Designing a minibinder against a bacterial VOC family protein

The starting design is a small helical binder that lays its second and third helices against the target, a bacterial VOC family protein.

Target sequence: MKQINPYLKFNGNCREAMTFYKDCLGGELTLNTVAGSPMEAAMPAAMKDLVLHAVLSTGAATVMGSDMSGPNGVSAGNNMTICVVCESREEIETAFARMAEGGTIKQPLSQQPFGMYGDLIDKYGYAWMFQFTGA

Starting design: MSREELRREMEEFIEEVGRAFGPAGREALREQLYQMVESIARTFSPEPTEEDRRRAKEIAKELLRDLAELYKRVMRRERGEEAAQ

A model of the two together, with the target as the first chain:
Amino acid sequence: MKQINPYLKFNGNCREAMTFYKDCLGGELTLNTVAGSPMEAAMPAAMKDLVLHAVLSTGAATVMGSDMSGPNGVSAGNNMTICVVCESREEIETAFARMAEGGTIKQPLSQQPFGMYGDLIDKYGYAWMFQFTGA
Amino acid sequence: MSREELRREMEEFIEEVGRAFGPAGREALREQLYQMVESIARTFSPEPTEEDRRRAKEIAKELLRDLAELYKRVMRRERGEEAAQ
């Protein structure tokens, strides 16, 4: 085994969501959309903006995404949370505040005896927790 | 799995799923599948192994099945709307 990567599914807004995650976490985003792909000419205009496969590479981690969500679409669960381990107070404060935009803060970011911690549900329905232990 | 087995499985998928798109669309699907396998495999390693490609193939096939099903739904809706006018 080499690594485990979260693969996030969306109902048509993957480009927006993955761009948002790049703004929150940094890194390089690669999007494979129907537009510009070999499939473009075979697809109706309504499907051109769909994301077939997306990769956000942060250097330390990889987050994947897609609008290819299967016959039942995507529904939010409550048994998964993605943990972001930040390297500085500035990073965790900035990333948490950005990820919280339009979402629901469950535990506000706060100083704990062993570091900073917070968690939230983002505006796309995905659960995230943030920690920085070097404080 | 050998490279020849990988190619054979990909061609079987293209024949099965490509029926939805007609002959020109099937050739587009072939190009898309091979391109996606390499792209996805590189997320596992800068120098993908045959095992990386086998894993990438299963991911790519699932994504392209979903694309085909969505395409069928969209085309039924557009055909129905055009017929009603």

The binder's L67 sits among target M39, M43, L52 and M68, while its L70, Y71 and V74 cover target M47. Its second helix runs past target P38, H53 and V55, and its D52 forms a salt bridge with target K2. All structures and binding outcomes here are computed, not measured. Replacements are always in the binder, and each design builds on the best design so far.

1. Do M36T and L67F make the binder hold its target more tightly? Prediction: No, binding is weaker. F67 keeps the leucine's partners and adds target V34 and M47, while T36 gives up a faint contact with target H53. The ring may crowd its site, but either replacement could be responsible.

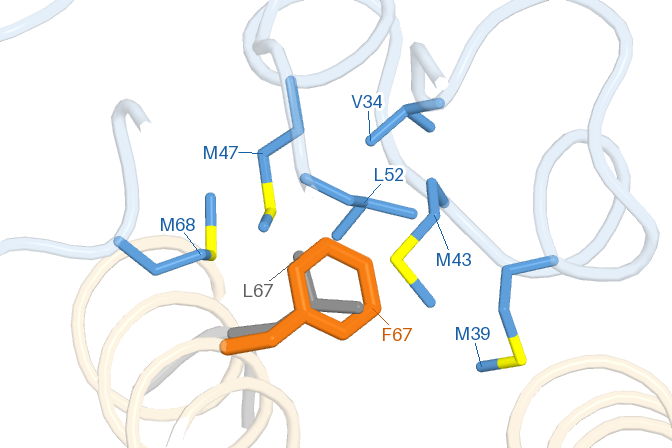
L67F among target V34, M39, M43, M47, L52 and M68, with the old side chain gray, the new one orange and the target's residues blue. Each close-up shows one of several predicted models, with close polar atoms joined by dashes; the text counts only contacts that most of the models share.

2. Is binding increased, decreased or unchanged by I40V, L63M and Y71W? Prediction: Decreased. V40 still meets target H53, and M63 extends to target Y7 and H53. The bulkier W71 hydrogen-bonds to the backbone of target A42 but leaves P44, and binder L67 loses target M39. The new contacts apparently fail to compensate.

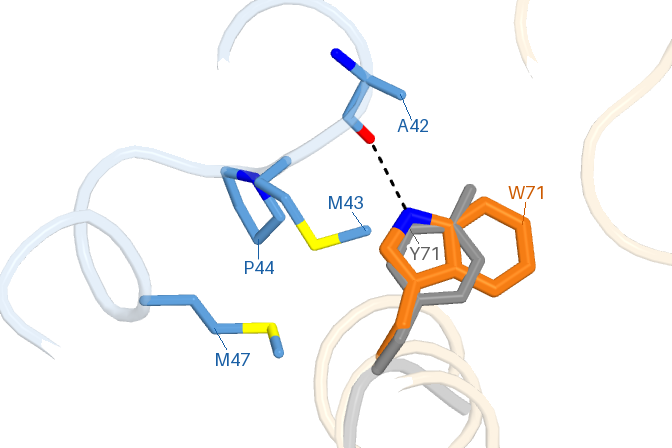
Y71W beside target A42, M43, P44 and M47.

3. Does the binder bind better with A28L, D66S and E78A? Prediction: No, about the same, so the starting design stays. L28 trades target M39 for P38, A41 and A42. S66 still hydrogen-bonds to the backbone of target G70 and adds S69, while A78 drops only a glancing contact.

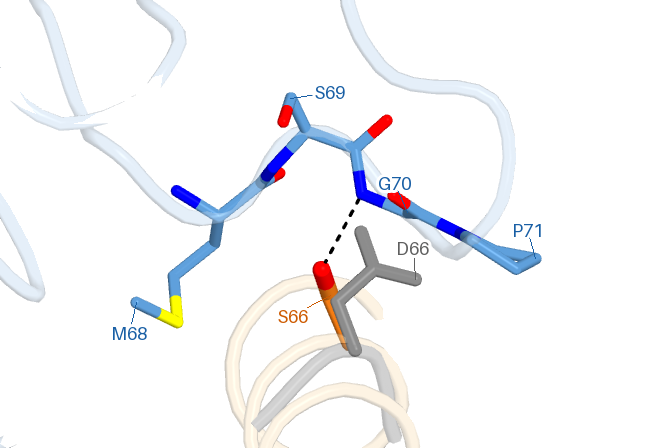
D66S beside target M68, S69, G70 and P71.

4. Does the design with T43L and Y71P bind more tightly? Prediction: No, binding is far weaker. No reliable pose emerges, so new contacts cannot be read. T43 originally rests on target V55, and Y71 on target M43, P44 and M47. Proline removes that ring and may disrupt the third helix.

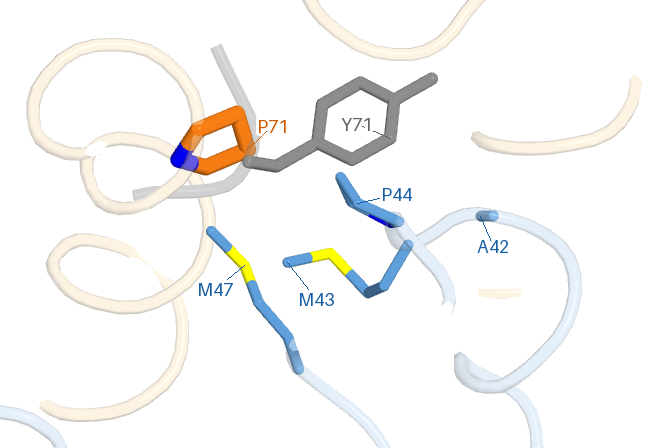
Y71P with target A42, M43, P44 and M47.

5. Do R65E and E78L increase binding, decrease it or leave it unchanged? Prediction: Unchanged, and neither is kept. Binder position 65 has no lasting target contact with either charge, and position 78 only grazes target P44 before and after. Both seem too peripheral to matter.

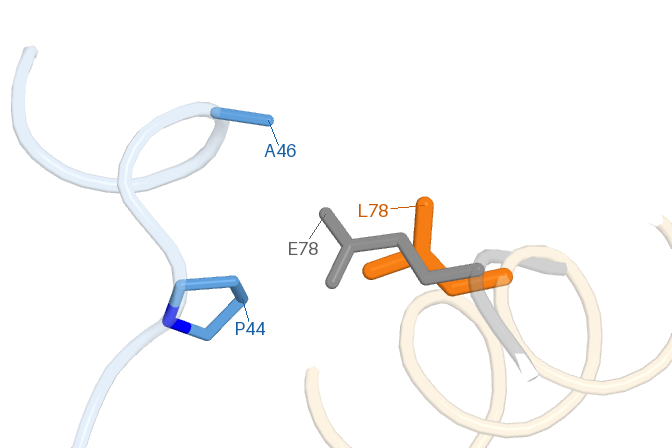
E78L near target P44 and A46.

6. Is the target bound better with F21I, L29V and L63M? Prediction: No, worse. In the first helix, I21 keeps target M43 but loses M39. V29 still touches target M39, and M63 gains target Y7. Smaller side chains may cover M39 less well, though L63M could also contribute.

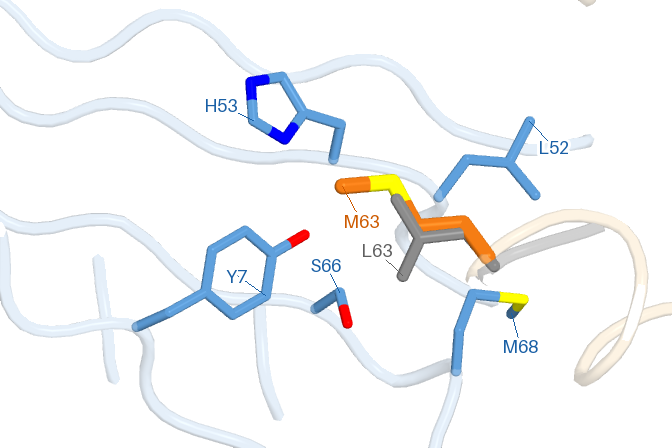
L63M near target Y7, L52, H53 and M68.

7. Is binding tighter with Q32R and S39T? Prediction: No, it is far weaker, and the binder finds no dependable pose. Its Q32 originally lies against target P38 and M39, and its S39 grazes target N32. A long, positive arginine or a branched threonine may fit poorly here, but the cause is unresolved.

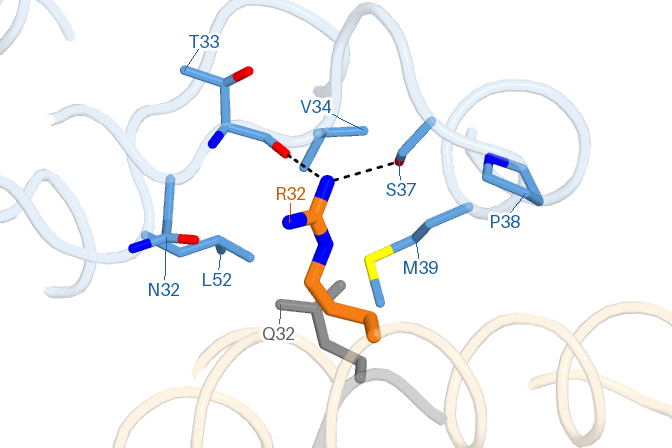
Q32R with target N32, P38, M39 and L52.

8. Does binding rise, fall or hold steady with P46A, D66S and E78L? Prediction: It holds steady, and none is kept. Binder loop position 46 makes no regular target contact, and L78 only brushes target P44. S66 preserves the aspartate's contacts with target M68 and the G70 backbone, suggesting that the charge is dispensable.

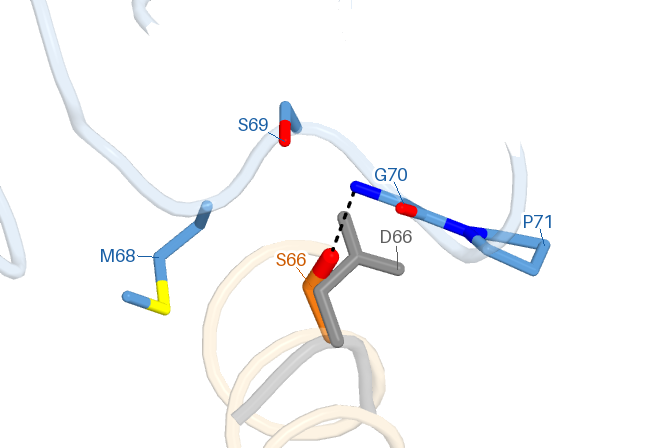
D66S alongside target M68, S69, G70 and P71.

9. Does the binder bind better with Q32E and L63I? Prediction: Yes, better, and both are carried forward. E32 retains target P38 and M39 while its carboxylate accepts a hydrogen bond from target N32. In the third helix, I63 adds target L52 and H53 to M68, and binder M36 now meets L52 too. Polar pairing, closer packing or both may explain the gain.

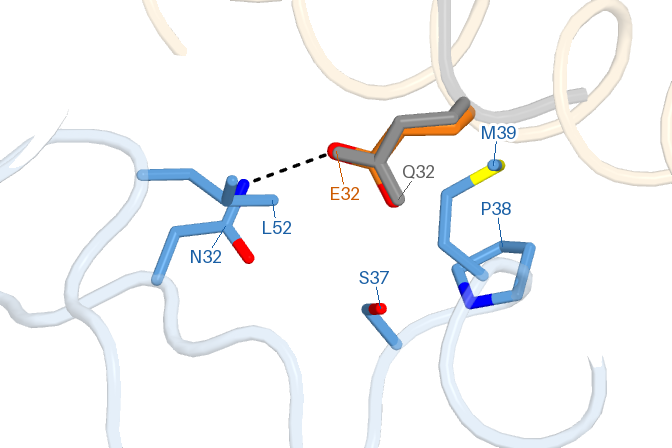
Q32E beside target N32, S37, P38, M39 and L52.

10. Do Q35R, L67F and Y71F give tighter binding than design 9? Prediction: No, binding is far weaker. R35 only skims target N32 and P38, where glutamine lay against P38. F71 keeps the tyrosine's partners. F67 again reaches target V34 and M47, while binder L29 loses target M39, perhaps because the ring displaces the second helix.

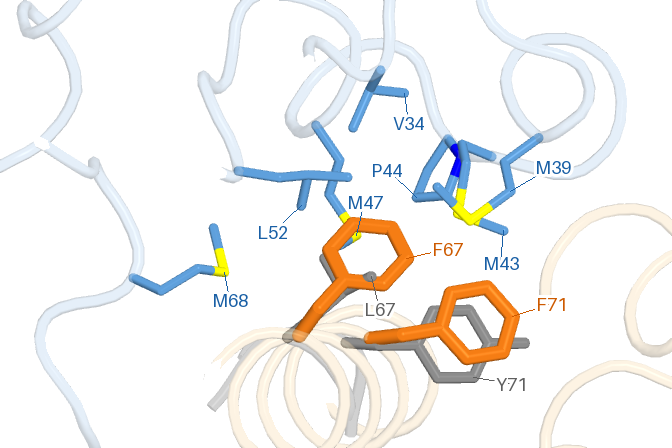
L67F and Y71F among target V34, M39, M43, P44, M47, L52 and M68.

11. Is binding increased, decreased or unchanged by L67E and L70Y? Prediction: Greatly decreased. E67 loses target M39 and puts a charge among hydrophobic side chains, which is probably costly. Y70 adds target L50, and binder D66 gains a salt bridge with target K9, but binder E32 loses its bond to target N32.

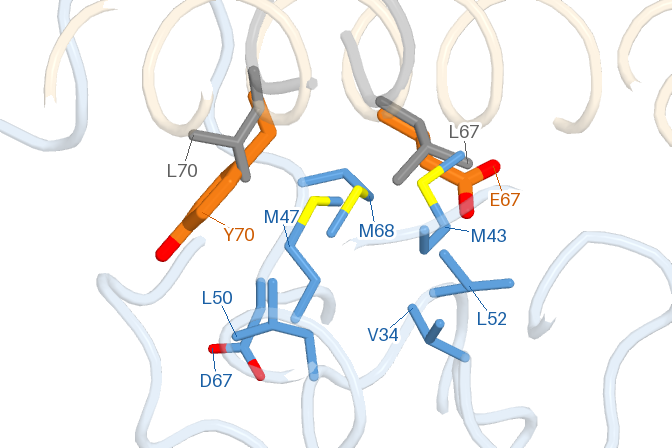
L67E and L70Y near target M43, M47, L50, L52 and M68.

12. Does the binder do better with G25Y, L67W and L70I? Prediction: No, it binds far worse. Y25 presses on target M39 and A42, which glycine only grazed. W67 adds target V34, and I70 adds target M68. Yet binder E32 again lets go of target N32, suggesting that the added bulk shifts the fit.

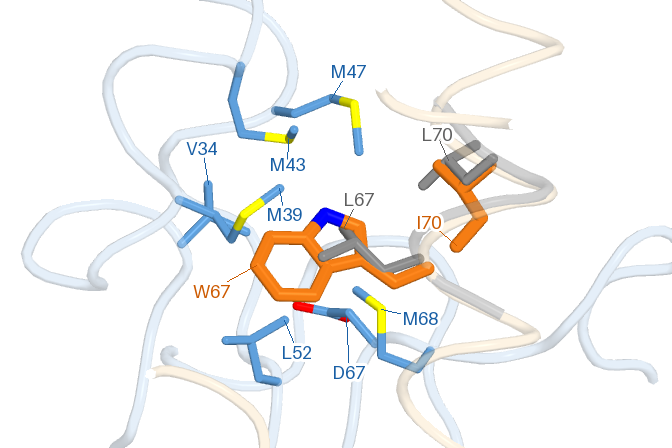
L67W and L70I among target V34, M39, M43, M47, L52 and M68.

13. Do L29Q, D52N and I59T tighten binding? Prediction: No, binding is far weaker. Q29 sets a polar amide against target M39, neutral N52 forfeits the salt bridge to target K2, and T59 loses a light touch on target Y7. Binder E32 also parts from target N32. Any of these changes could contribute.

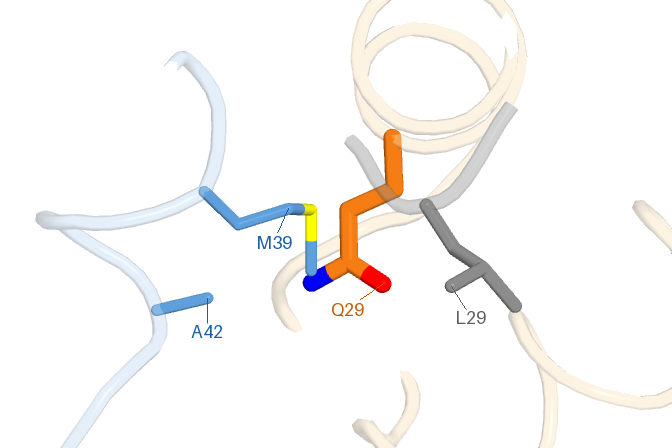
L29Q near target M39 and A42, with the old binder overlaid on the new pose.

14. Does binding rise, fall or hold steady with F44H, I59M and Y71F? Prediction: It rises, and all are carried forward. Loop residue H44 hydrogen-bonds to target Q3, where phenylalanine merely brushed K2. The longer M59 settles against target Y7. F71 retains target M43, P44 and M47, so the hydroxyl seems unnecessary. The gain cannot be assigned to one replacement.

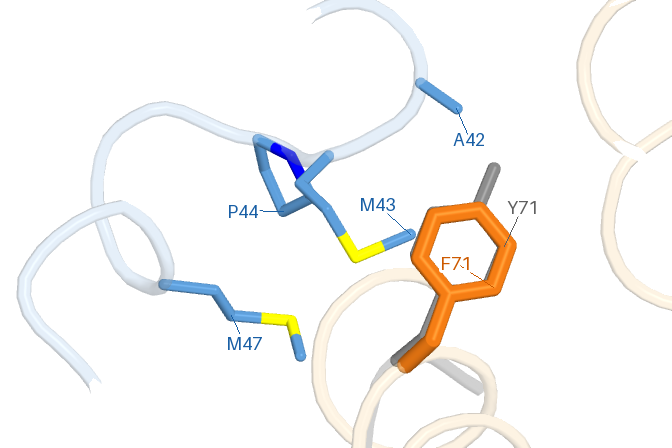
Y71F beside target A42, M43, P44 and M47.

15. Do E31M and I63M bind the target better than design 14 does? Prediction: No, far worse. M31 rests on target P38 as glutamate did. M63 exchanges target L52 for Y7, which binder M59 already touches. Every design with M63 does worse, hinting at a poor fit, although it never appears alone.

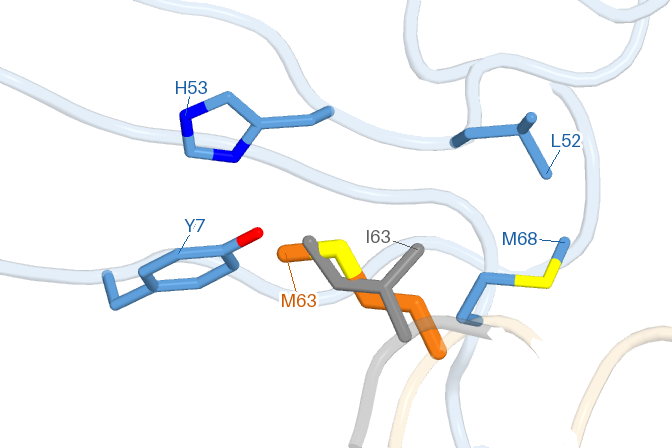
I63M near target Y7, L52, H53 and M68.

16. Does the design with G25A and L67I bind more tightly? Prediction: No, binding is far weaker. A25 loses glycine's faint contact with target M39, and I67 trades that same methionine for M47. Isoleucine is just as hydrophobic as leucine, so its different branching may matter, as may the added methyl at position 25.

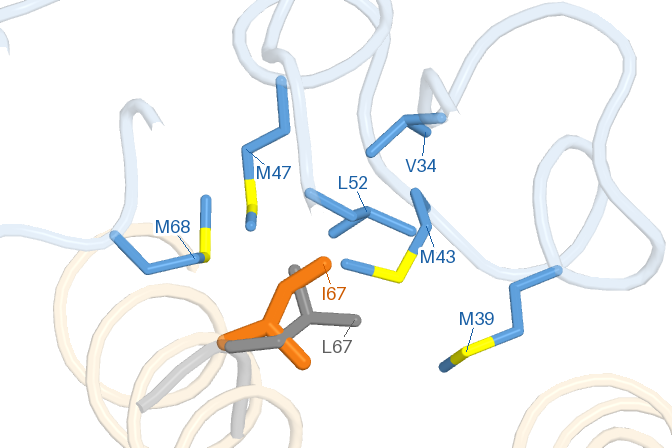
L67I among target V34, M39, M43, M47, L52 and M68.

The best overall is design 14, which carries Q32E, F44H, I59M, L63I and Y71F. It has a confidently modelled interface and is predicted to bind far better than the starting design.

Final design: MSREELRREMEEFIEEVGRAFGPAGREALREELYQMVESIARTHSPEPTEEDRRRAKEMAKEILRDLAELFKRVMRRERGEEAAQ

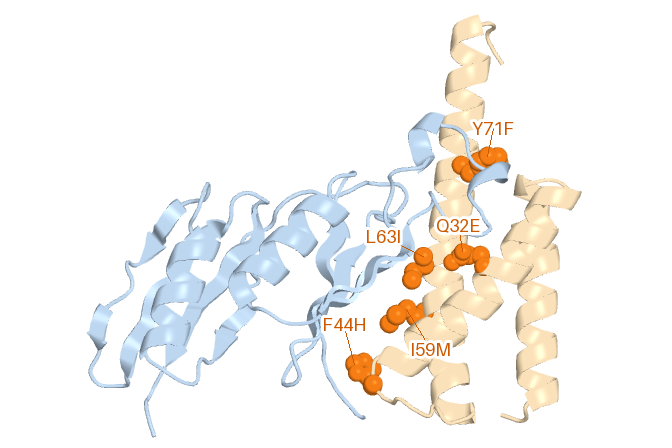
The whole final complex, with the target pale blue, the binder pale orange and the side chains that differ from the start as orange spheres.

The predictions favor well-fitted hydrophobic side chains over the target's methionines. Binder L67 is central, meeting target M39, M43, L52 and M68, and every design replacing it does worse, always alongside other changes. Around it, binder F21 and L29 cover target M39, while L70, F71 and V74 cover target M47. Isoleucine suits binder position 63, against target L52, H53 and M68, and methionine at 59 reaches target Y7.

The favored polar pairs are binder E32 with target N32, binder H44 with target Q3, and binder D52 with target K2. Binder positions 46, 65 and 78 appear tolerant, and 66 accepts serine. The predictions argue against rings, charge or isoleucine at 67, methionine at 63, proline or tryptophan at 71, and Q32R combined with S39T. On this target, touching more residues does not by itself improve predicted binding.